# Design review: a minibinder against a GGDEF domain-containing protein

An exposed row of hydrophobic side chains offers a binder plenty to bury, but little to fix its orientation. That was the problem posed by this GGDEF domain-containing protein from Gammaproteobacteria, whose site combined a helix rich in phenylalanine and leucine with neighbouring strands, loops and scattered charges. All structures and binding outcomes described here were predicted by a model, and none was measured in an experiment.

Target sequence: MHFSILSKFNLLFFSILFDTPPKFEAEFARWQRTGQSFVLALIDIDHFKSFNDSYGHAAGDEALSQVAALFQRHSRNYDFFARYGGEEFVLILPGTDTASANKTLEKLRLVVANHEWLLRQLTVSIGLASADLFDDKKQLLEVADQMLYKAKTQGRNQTSVFATL

Starting binder, 83 residues: MIEKTIKFLRDLIENEPVSPELRALYERLIKLLQEFKVEGLGGPNGARIAEEIRDTLNQIKEIMEKHDPYLLEKWNEFIDKNV

Predicted starting complex, target first:
Amino acid sequence: MHFSILSKFNLLFFSILFDTPPKFEAEFARWQRTGQSFVLALIDIDHFKSFNDSYGHAAGDEALSQVAALFQRHSRNYDFFARYGGEEFVLILPGTDTASANKTLEKLRLVVANHEWLLRQLTVSIGLASADLFDDKKQLLEVADQMLYKAKTQGRNQTSVFATL
Amino acid sequence: MIEKTIKFLRDLIENEPVSPELRALYERLIKLLQEFKVEGLGGPNGARIAEEIRDTLNQIKEIMEKHDPYLLEKWNEFIDKNV
Repeated sequence: MHFSILSKFNLLFFSILFDTPPKFEAEFARWQRTGQSFVLALIDIDHFKSFNDSYGHAAGDEALSQVAALFQRHSRNYDFFARYGGEEFVLILPGTDTASANKTLEKLRLVVANHEWLLRQLTVSIGLASADLFDDKKQLLEVADQMLYKAKTQGRNQTSVFATL
Repeated sequence: MIEKTIKFLRDLIENEPVSPELRALYERLIKLLQEFKVEGLGGPNGARIAEEIRDTLNQIKEIMEKHDPYLLEKWNEFIDKNV
């Protein structure tokens, strides 16, 4: 199997995404200055194309709104949450270590999975990585994306966390 | 990063033999990047514009992989240096 899903173009795309909301850059700069870490989480709704194919895009748009509402209701005021693609979300967790972030993301994942969905159950796959483990933001972005890919290829509806081997 | 990418695209269009199809995609990407710079990911159109950027990047990559390995290498060098 080839790891090409982490293409250089994917890295460019993420770099463009985070250029306009400066939260990622600000959190990375704060970490470099103070040592106060943060966690980056990338989130994807499982089988969302199939959902849209079965129920139509209006139902898909409603589902996206509900997922976003669930994440916002269950995340903290300091967290940065945004949608960055059709079914893709980003969450930045300032002042949080890997273990605490994993607990938070697992709670959010289960909230989505256990929500009373009208049409059919939806789940999310999550990849996360801590700024503590990396000297530069390119590596942090790359590893968070690798973890999301791992969650998706290992069965979906799960959180994959980068940890030292 | 947005401004660096726009400059890179304009430099390619001006200085390299870019096919009409690929030029149209480069110009589309420039326009999307300009819109995204104003809108941002948090704006009401941010997610849609971001998705269009990714789709356009993927189309550019696919064309260059098949038909222009020279331009693809230029892109790889740009990404390695700036990302």

The starting binder covered the target's helical stretch from Lys8 to Asp19 and reached across to its Ala82, Arg83 and Tyr84. Each candidate was made from the running best and compared with it. Every swap refers to a binder position.

## Along the target helix

Binding was first assessed for p.Phe78Gln, and this candidate was predicted to bind about as strongly as the running best. Phe78, in the binder's fourth helix, had only grazed target Leu12, and glutamine made no lasting contact. The ring seemed to contribute little to the interface. The swap was not kept.

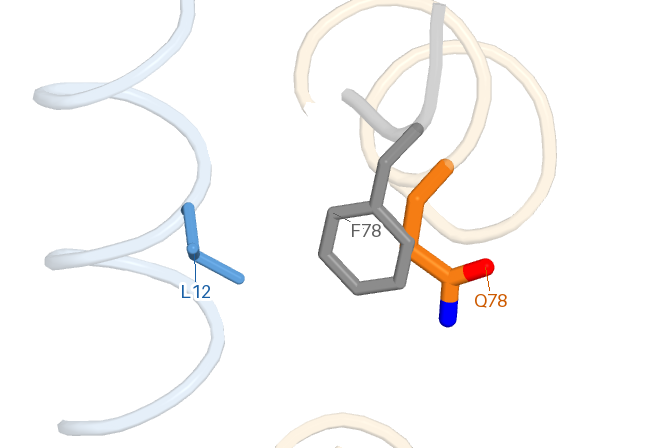
The p.Phe78Gln swap beside target Leu12, with the old side chain in gray, the new one in orange and target residues in blue. Dashes in these pictures mark polar contacts in a single prediction; the description keeps to bonds found in a majority of the models.

Where p.Leu57Ile was made, predicted affinity was essentially preserved. Both isomers lay against target Phe9 and Phe13 from the binder's third helix, suggesting that these rings accepted an aliphatic partner with either branching pattern. Leu57 stayed.

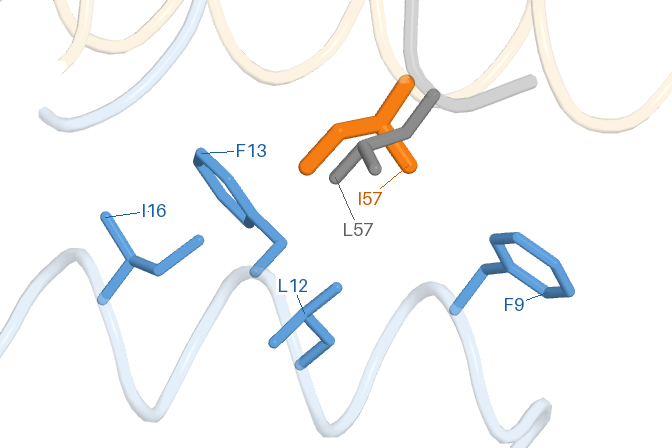
The p.Leu57Ile swap with target Phe9, Leu12, Phe13 and Ile16.

## Between the helix and the strands

The p.Arg54Tyr candidate was predicted to associate with the target more readily than the running best. Arg54, in the third helix, had rested on target Phe13 and formed a salt bridge with target Glu88. Tyrosine gave up that bridge but kept Phe13, added contact with target Tyr84 and Gly85, and hydrogen-bonded to target Asn10 and the Tyr84 backbone. A rigid ring with a polar tip plausibly suited this mixture of aromatic and polar neighbours better than a flexible, charged chain.

Other contacts shifted too. Binder Met1 and Ile2 lost their backbone hydrogen bonds to target Asp19 and settled against target Ile16, while binder Phe36 reached target Phe80. The gain may therefore not have been wholly local. This candidate became the running best.

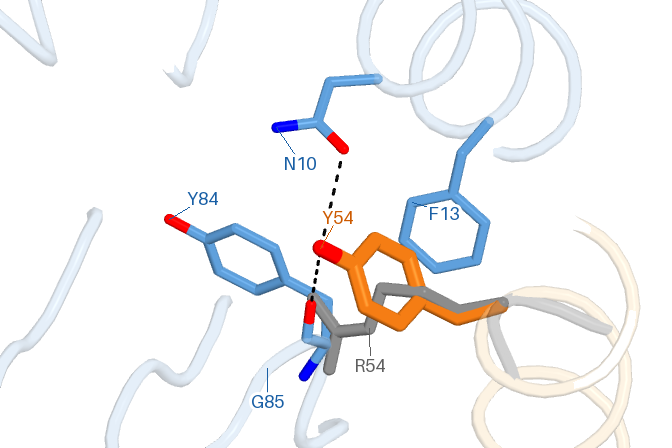
The p.Arg54Tyr swap with target Asn10, Phe13, Tyr84 and Gly85, the old binder laid onto the new pose.

## Polar contacts at the rim

When p.Asp80Glu was assessed, the candidate was expected to bind about as tightly as the running best. Binder Asp80, in the fourth helix, formed a salt bridge with target Lys8. Glutamate retained it and also lay against the lysine, but its extra methylene brought no evident benefit. Asp80 was retained.

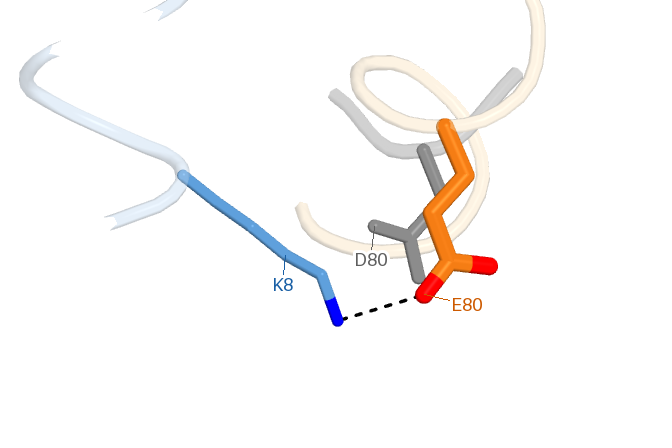
The p.Asp80Glu swap opposite target Lys8.

With p.Tyr54Leu, predicted affinity fell steeply. The model could not place this candidate reliably, so no new contacts could be read. Leucine has neither an aromatic ring to set against target Phe13 and Tyr84 nor a hydroxyl for hydrogen bonding, and hydrophobicity alone was apparently insufficient here. Tyr54 stayed.

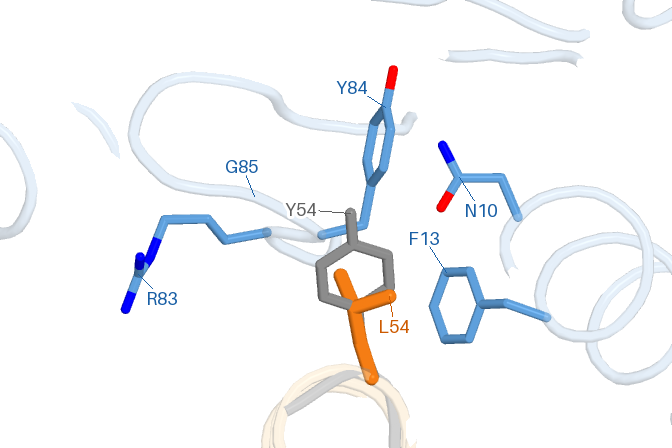
The p.Tyr54Leu variant laid onto the earlier design's pose, with target Asn10, Phe13, Arg83, Tyr84 and Gly85.

## Around target Ile16, Leu17 and Phe80

The p.Leu33Val candidate associated about as readily as the running best in the prediction. Leu33, in the second helix, had leaned on target Ile16, which the shorter valine scarcely reached. Binder Met1 also left Ile16, while it and Ile2 regained their backbone hydrogen bonds to target Asp19. These changes may have offset one another. The swap was dropped.

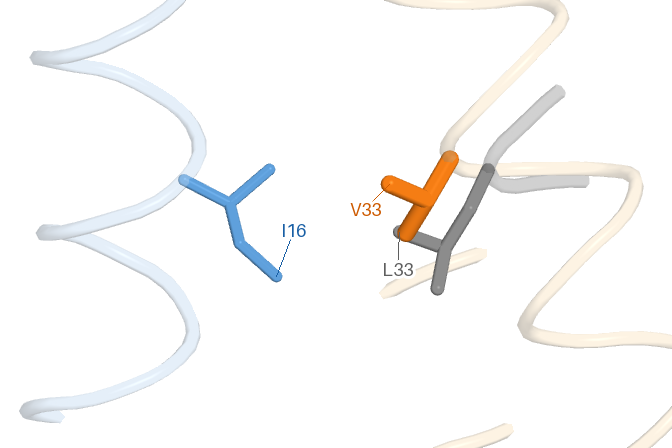
The p.Leu33Val swap next to target Ile16.

For p.Ala50Val, modelled binding was about as strong as that of the running best. Ala50, in the third helix, touched target Phe13, and valine extended the contact to target Leu17, Phe80 and Ala82. However, binder Phe36 lost its own contact with Phe80, so the larger side chain may simply have redistributed the packing. Ala50 remained.

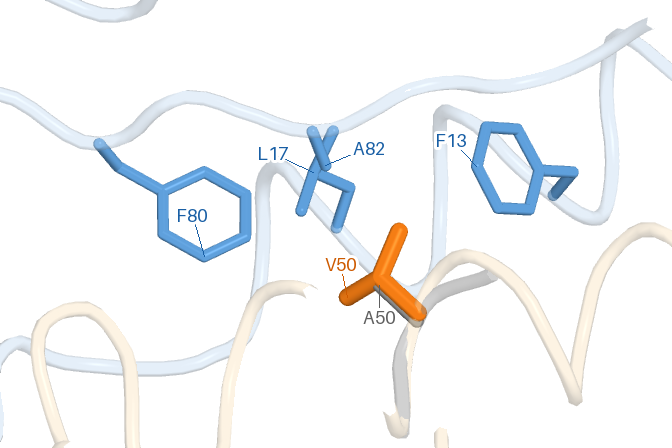
The p.Ala50Val swap among target Phe13, Leu17, Phe80 and Ala82.

Where p.Leu41Ile was introduced, computed affinity held steady. In the running best, this loop residue lay against target Thr20, Pro21 and Phe80, and its backbone hydrogen-bonded to the backbones of target Pro21 and Lys23. Isoleucine exchanged the Pro21 packing for Pro22 and lost the Lys23 bond, but kept the bond to Pro21. The loop seemed able to absorb a modest change of shape. Leu41 was kept.

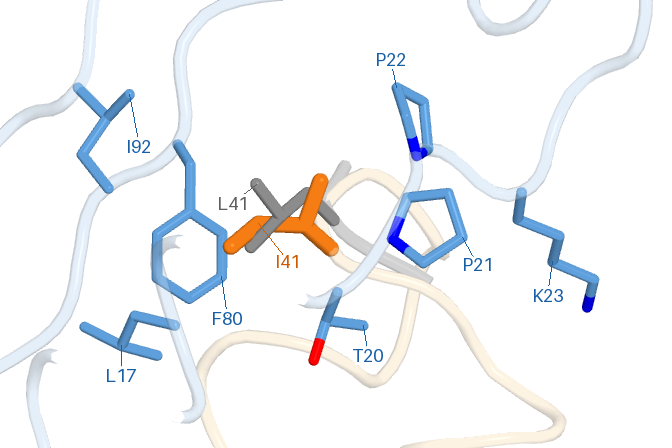
The p.Leu41Ile swap with target Thr20, Pro21, Pro22, Lys23 and Phe80.

## The aromatic contacts flanking target Phe13

The p.Tyr54Trp candidate was predicted to associate far less readily than the running best. Tryptophan still met target Phe13 and Tyr84 and bonded to the Tyr84 backbone, but it touched Asn10 without a hydrogen bond and lost Gly85. Elsewhere, binder Met1 left target Ile16, binder Phe36 left target Phe80, and the Leu41 backbone bond to target Pro21 disappeared, although the binder's N-terminal bonds to target Asp19 returned.

The larger ring may have unseated the binder. Taken with the arginine and leucine results, this suggested that the position favored tyrosine's particular combination of ring size and hydroxyl placement. The swap was discarded.

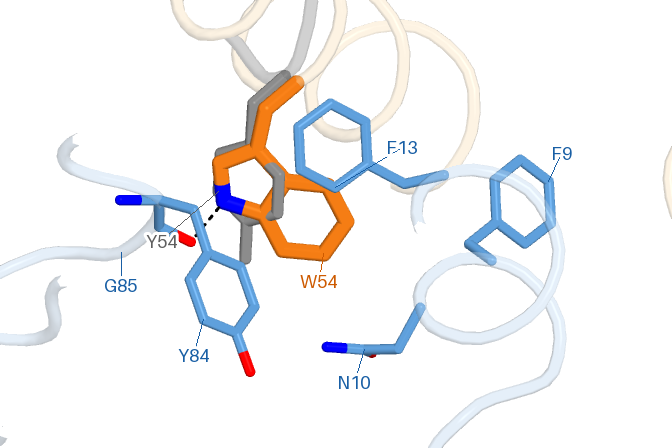
The p.Tyr54Trp swap with target Phe9, Asn10, Phe13, Tyr84 and Gly85.

Assessment of p.Phe36Thr gave weaker predicted binding than the running best. From the second helix, Phe36 had spanned target Ile16, Leu17, Thr20 and Phe80, whereas threonine reached only Thr20. Binder Leu41 picked up target Leu17 and Met1 regained its bond to target Asp19, but the Leu41 backbone bonds and the bond from Tyr54 to target Asn10 were lost. A small polar residue probably left this hydrophobic patch underfilled and loosened the neighbouring contacts. Phe36 stayed.

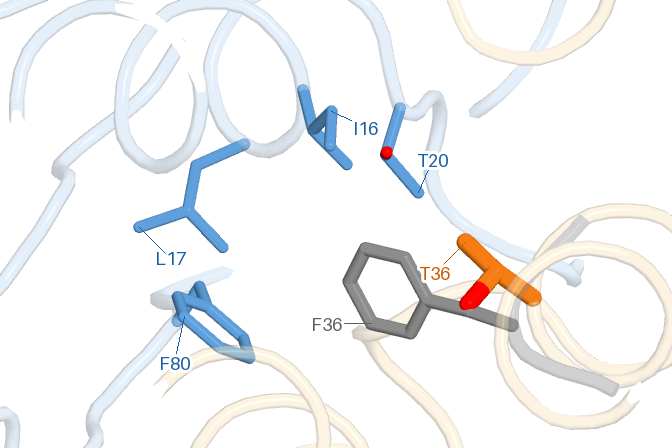
The p.Phe36Thr swap facing target Ile16, Leu17, Thr20 and Phe80.

## The two ends of the site

Where p.Ala47Gly and p.Ile79Val were made together, predicted affinity climbed. Ala47, in the third helix, had rested on target Ala82, while glycine only skimmed the strand from target Phe80 to Ala82. Ile79, in the fourth helix, had contacted target Lys8, Phe9 and Leu12, and valine kept only Lys8.

Both swaps removed bulk, which might have relieved crowding, but the contacts did not explain the gain. Neither was tested alone, so neither could be given the credit. Both were carried forward in the new running best.

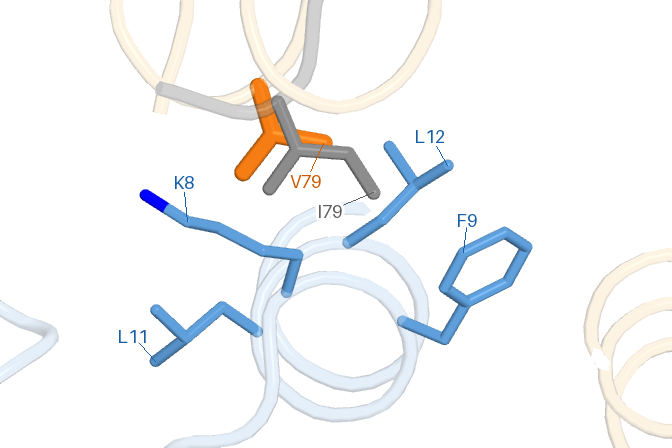
The p.Ile79Val swap with target Lys8, Phe9, Leu11 and Leu12.

## The target's loop and strand face

The p.Leu41Met candidate was expected to associate about as readily as the running best. Methionine kept the contacts with target Thr20 and Phe80 and both backbone hydrogen bonds, and added packing against target Pro21 and Ile92. As with isoleucine, side-chain shape seemed to matter little, perhaps because the backbone bond to Pro21 survived in every case. Leu41 again stayed.

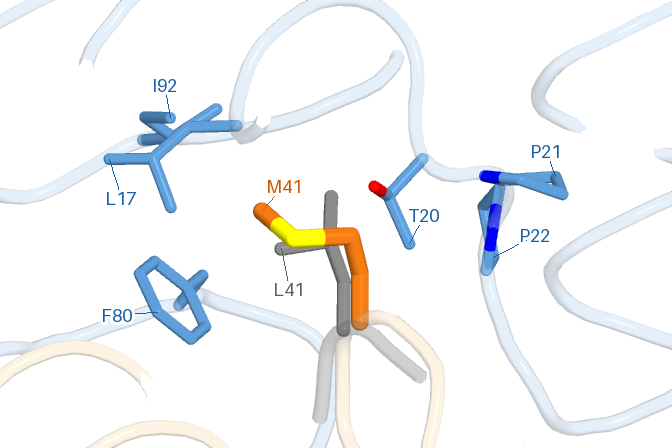
The p.Leu41Met swap with target Leu17, Thr20, Pro21, Phe80 and Ile92.

When p.Gly47Glu was evaluated, predicted binding was far weaker than for the running best. Glycine had sat close to target Phe80, Phe81 and Ala82, and the glutamate candidate yielded no dependable bound structure. Since both alanine and glycine had been accommodated, a long, charged side chain probably lacked room or was costly to bury against this strand. Gly47 was retained.

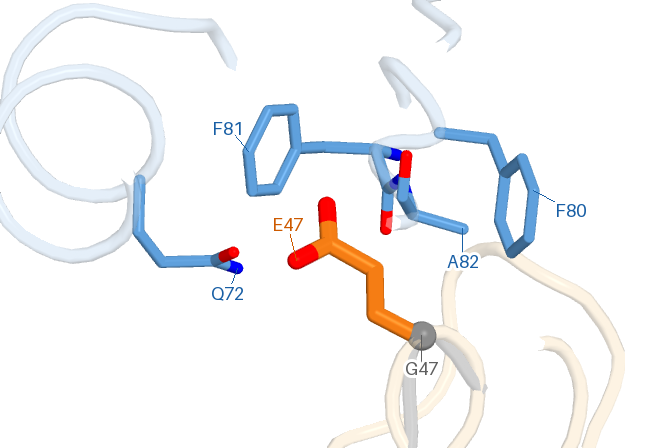
The p.Gly47Glu variant laid onto the earlier design's pose, with target Gln72, Phe80, Phe81 and Ala82.

With p.Glu51Asp, computed affinity dropped sharply. Glu51, in the third helix, had lain along target Arg83 and formed a salt bridge with it. The aspartate candidate's placement was too uncertain to interpret. The charge was unchanged, so shorter reach or aspartate's lower helix propensity may have been responsible. Glu51 stayed.

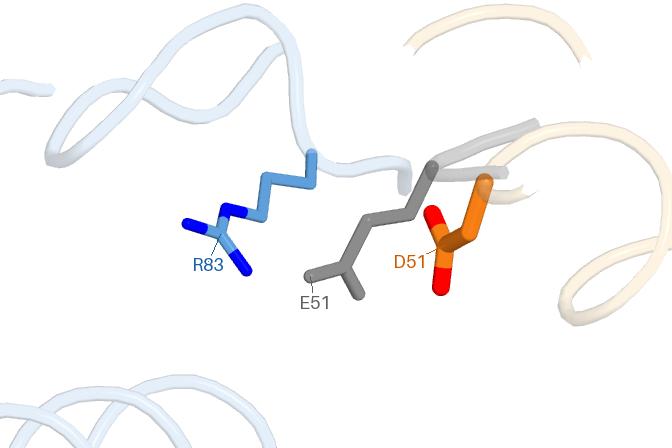
The p.Glu51Asp swap opposite target Arg83.

## Hydrophobic edges of the interface

The p.Met1Leu candidate was modelled as associating much less readily than the running best. Met1, in the binder's N-terminal loop, had stretched along target Leu12, Ser15, Ile16 and Asp19. No trustworthy arrangement emerged with leucine. Methionine's flexible, unbranched chain may have followed the helix surface better, though the contacts did not account for so large a loss. Met1 was kept.

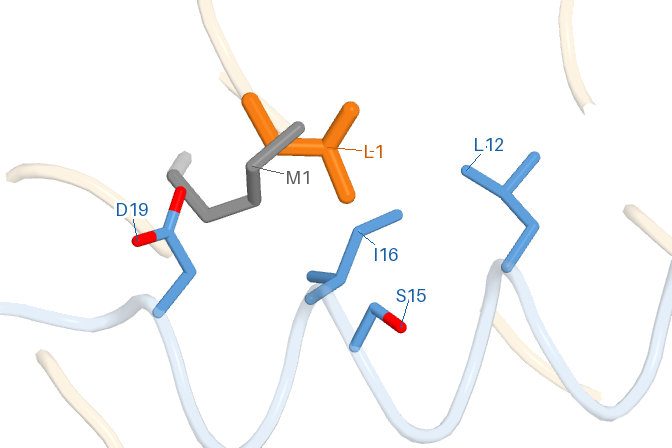
The p.Met1Leu swap with target Leu12, Ser15, Ile16 and Asp19.

Binding was assessed for p.Gly46Ala, and the candidate was predicted to bind more strongly than the running best. Gly46, in the third helix, had hardly reached target Phe80, whereas alanine set a methyl group against it. Filling that small gap probably helped, and alanine may also have steadied the helix. The swap was carried forward.

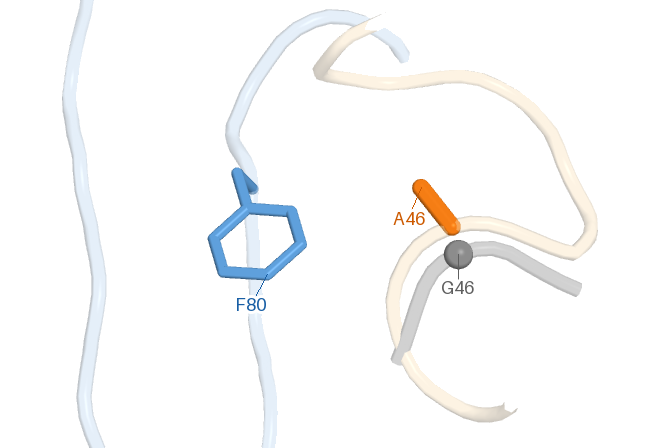
The p.Gly46Ala swap beside target Phe80.

## The resulting design

That candidate was the best overall, combining p.Gly46Ala, p.Ala47Gly, p.Arg54Tyr and p.Ile79Val. It was predicted to bind far better than the starting design, with a confidently modelled interface.

Final sequence: MIEKTIKFLRDLIENEPVSPELRALYERLIKLLQEFKVEGLGGPNAGRIAEEIYDTLNQIKEIMEKHDPYLLEKWNEFVDKNV

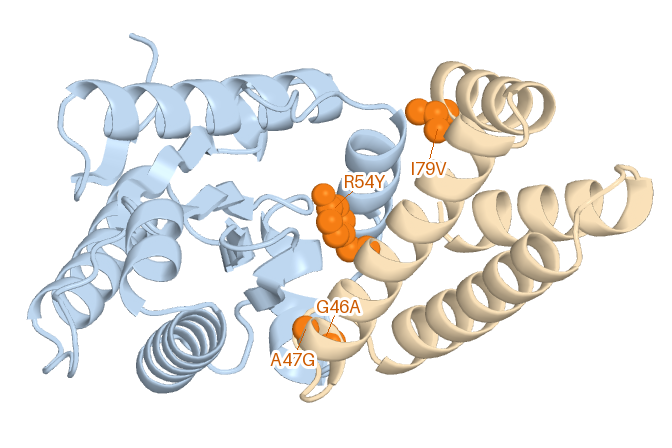
The whole final complex, with the target in pale blue, the binder in pale orange and side chains that differ from the start as orange spheres.

## What the target wanted

The predictions favored continuous hydrophobic cover of the target helix, supported by well-placed polar contacts. Binder position 54 did best with tyrosine, which lay against target Phe13 and Tyr84 and hydrogen-bonded to Asn10. Position 36 favored a large hydrophobic ring across target Ile16, Leu17, Thr20 and Phe80, and position 1 favored methionine along the helix. Against the target's strand, small residues suited: alanine at binder position 46, and glycine at 47, whose benefit was seen only together with Val79. Position 51 favored glutamate beside target Arg83, although the final model showed contact there without the salt bridge.

Binder Leu57, Lys61, Met64, Leu72 and Trp75 surrounded target Phe9, but of these only Leu57 was varied. The predictions tolerated the aliphatic alternatives tried at binder positions 33, 41, 50 and 57, glutamine at 78, and either acid at 80, and extra contacts at these positions brought no clear gain. The substitutions to avoid, by the same predictions, were leucine or tryptophan at 54, threonine at 36, glutamate at 47, aspartate at 51 and leucine at 1.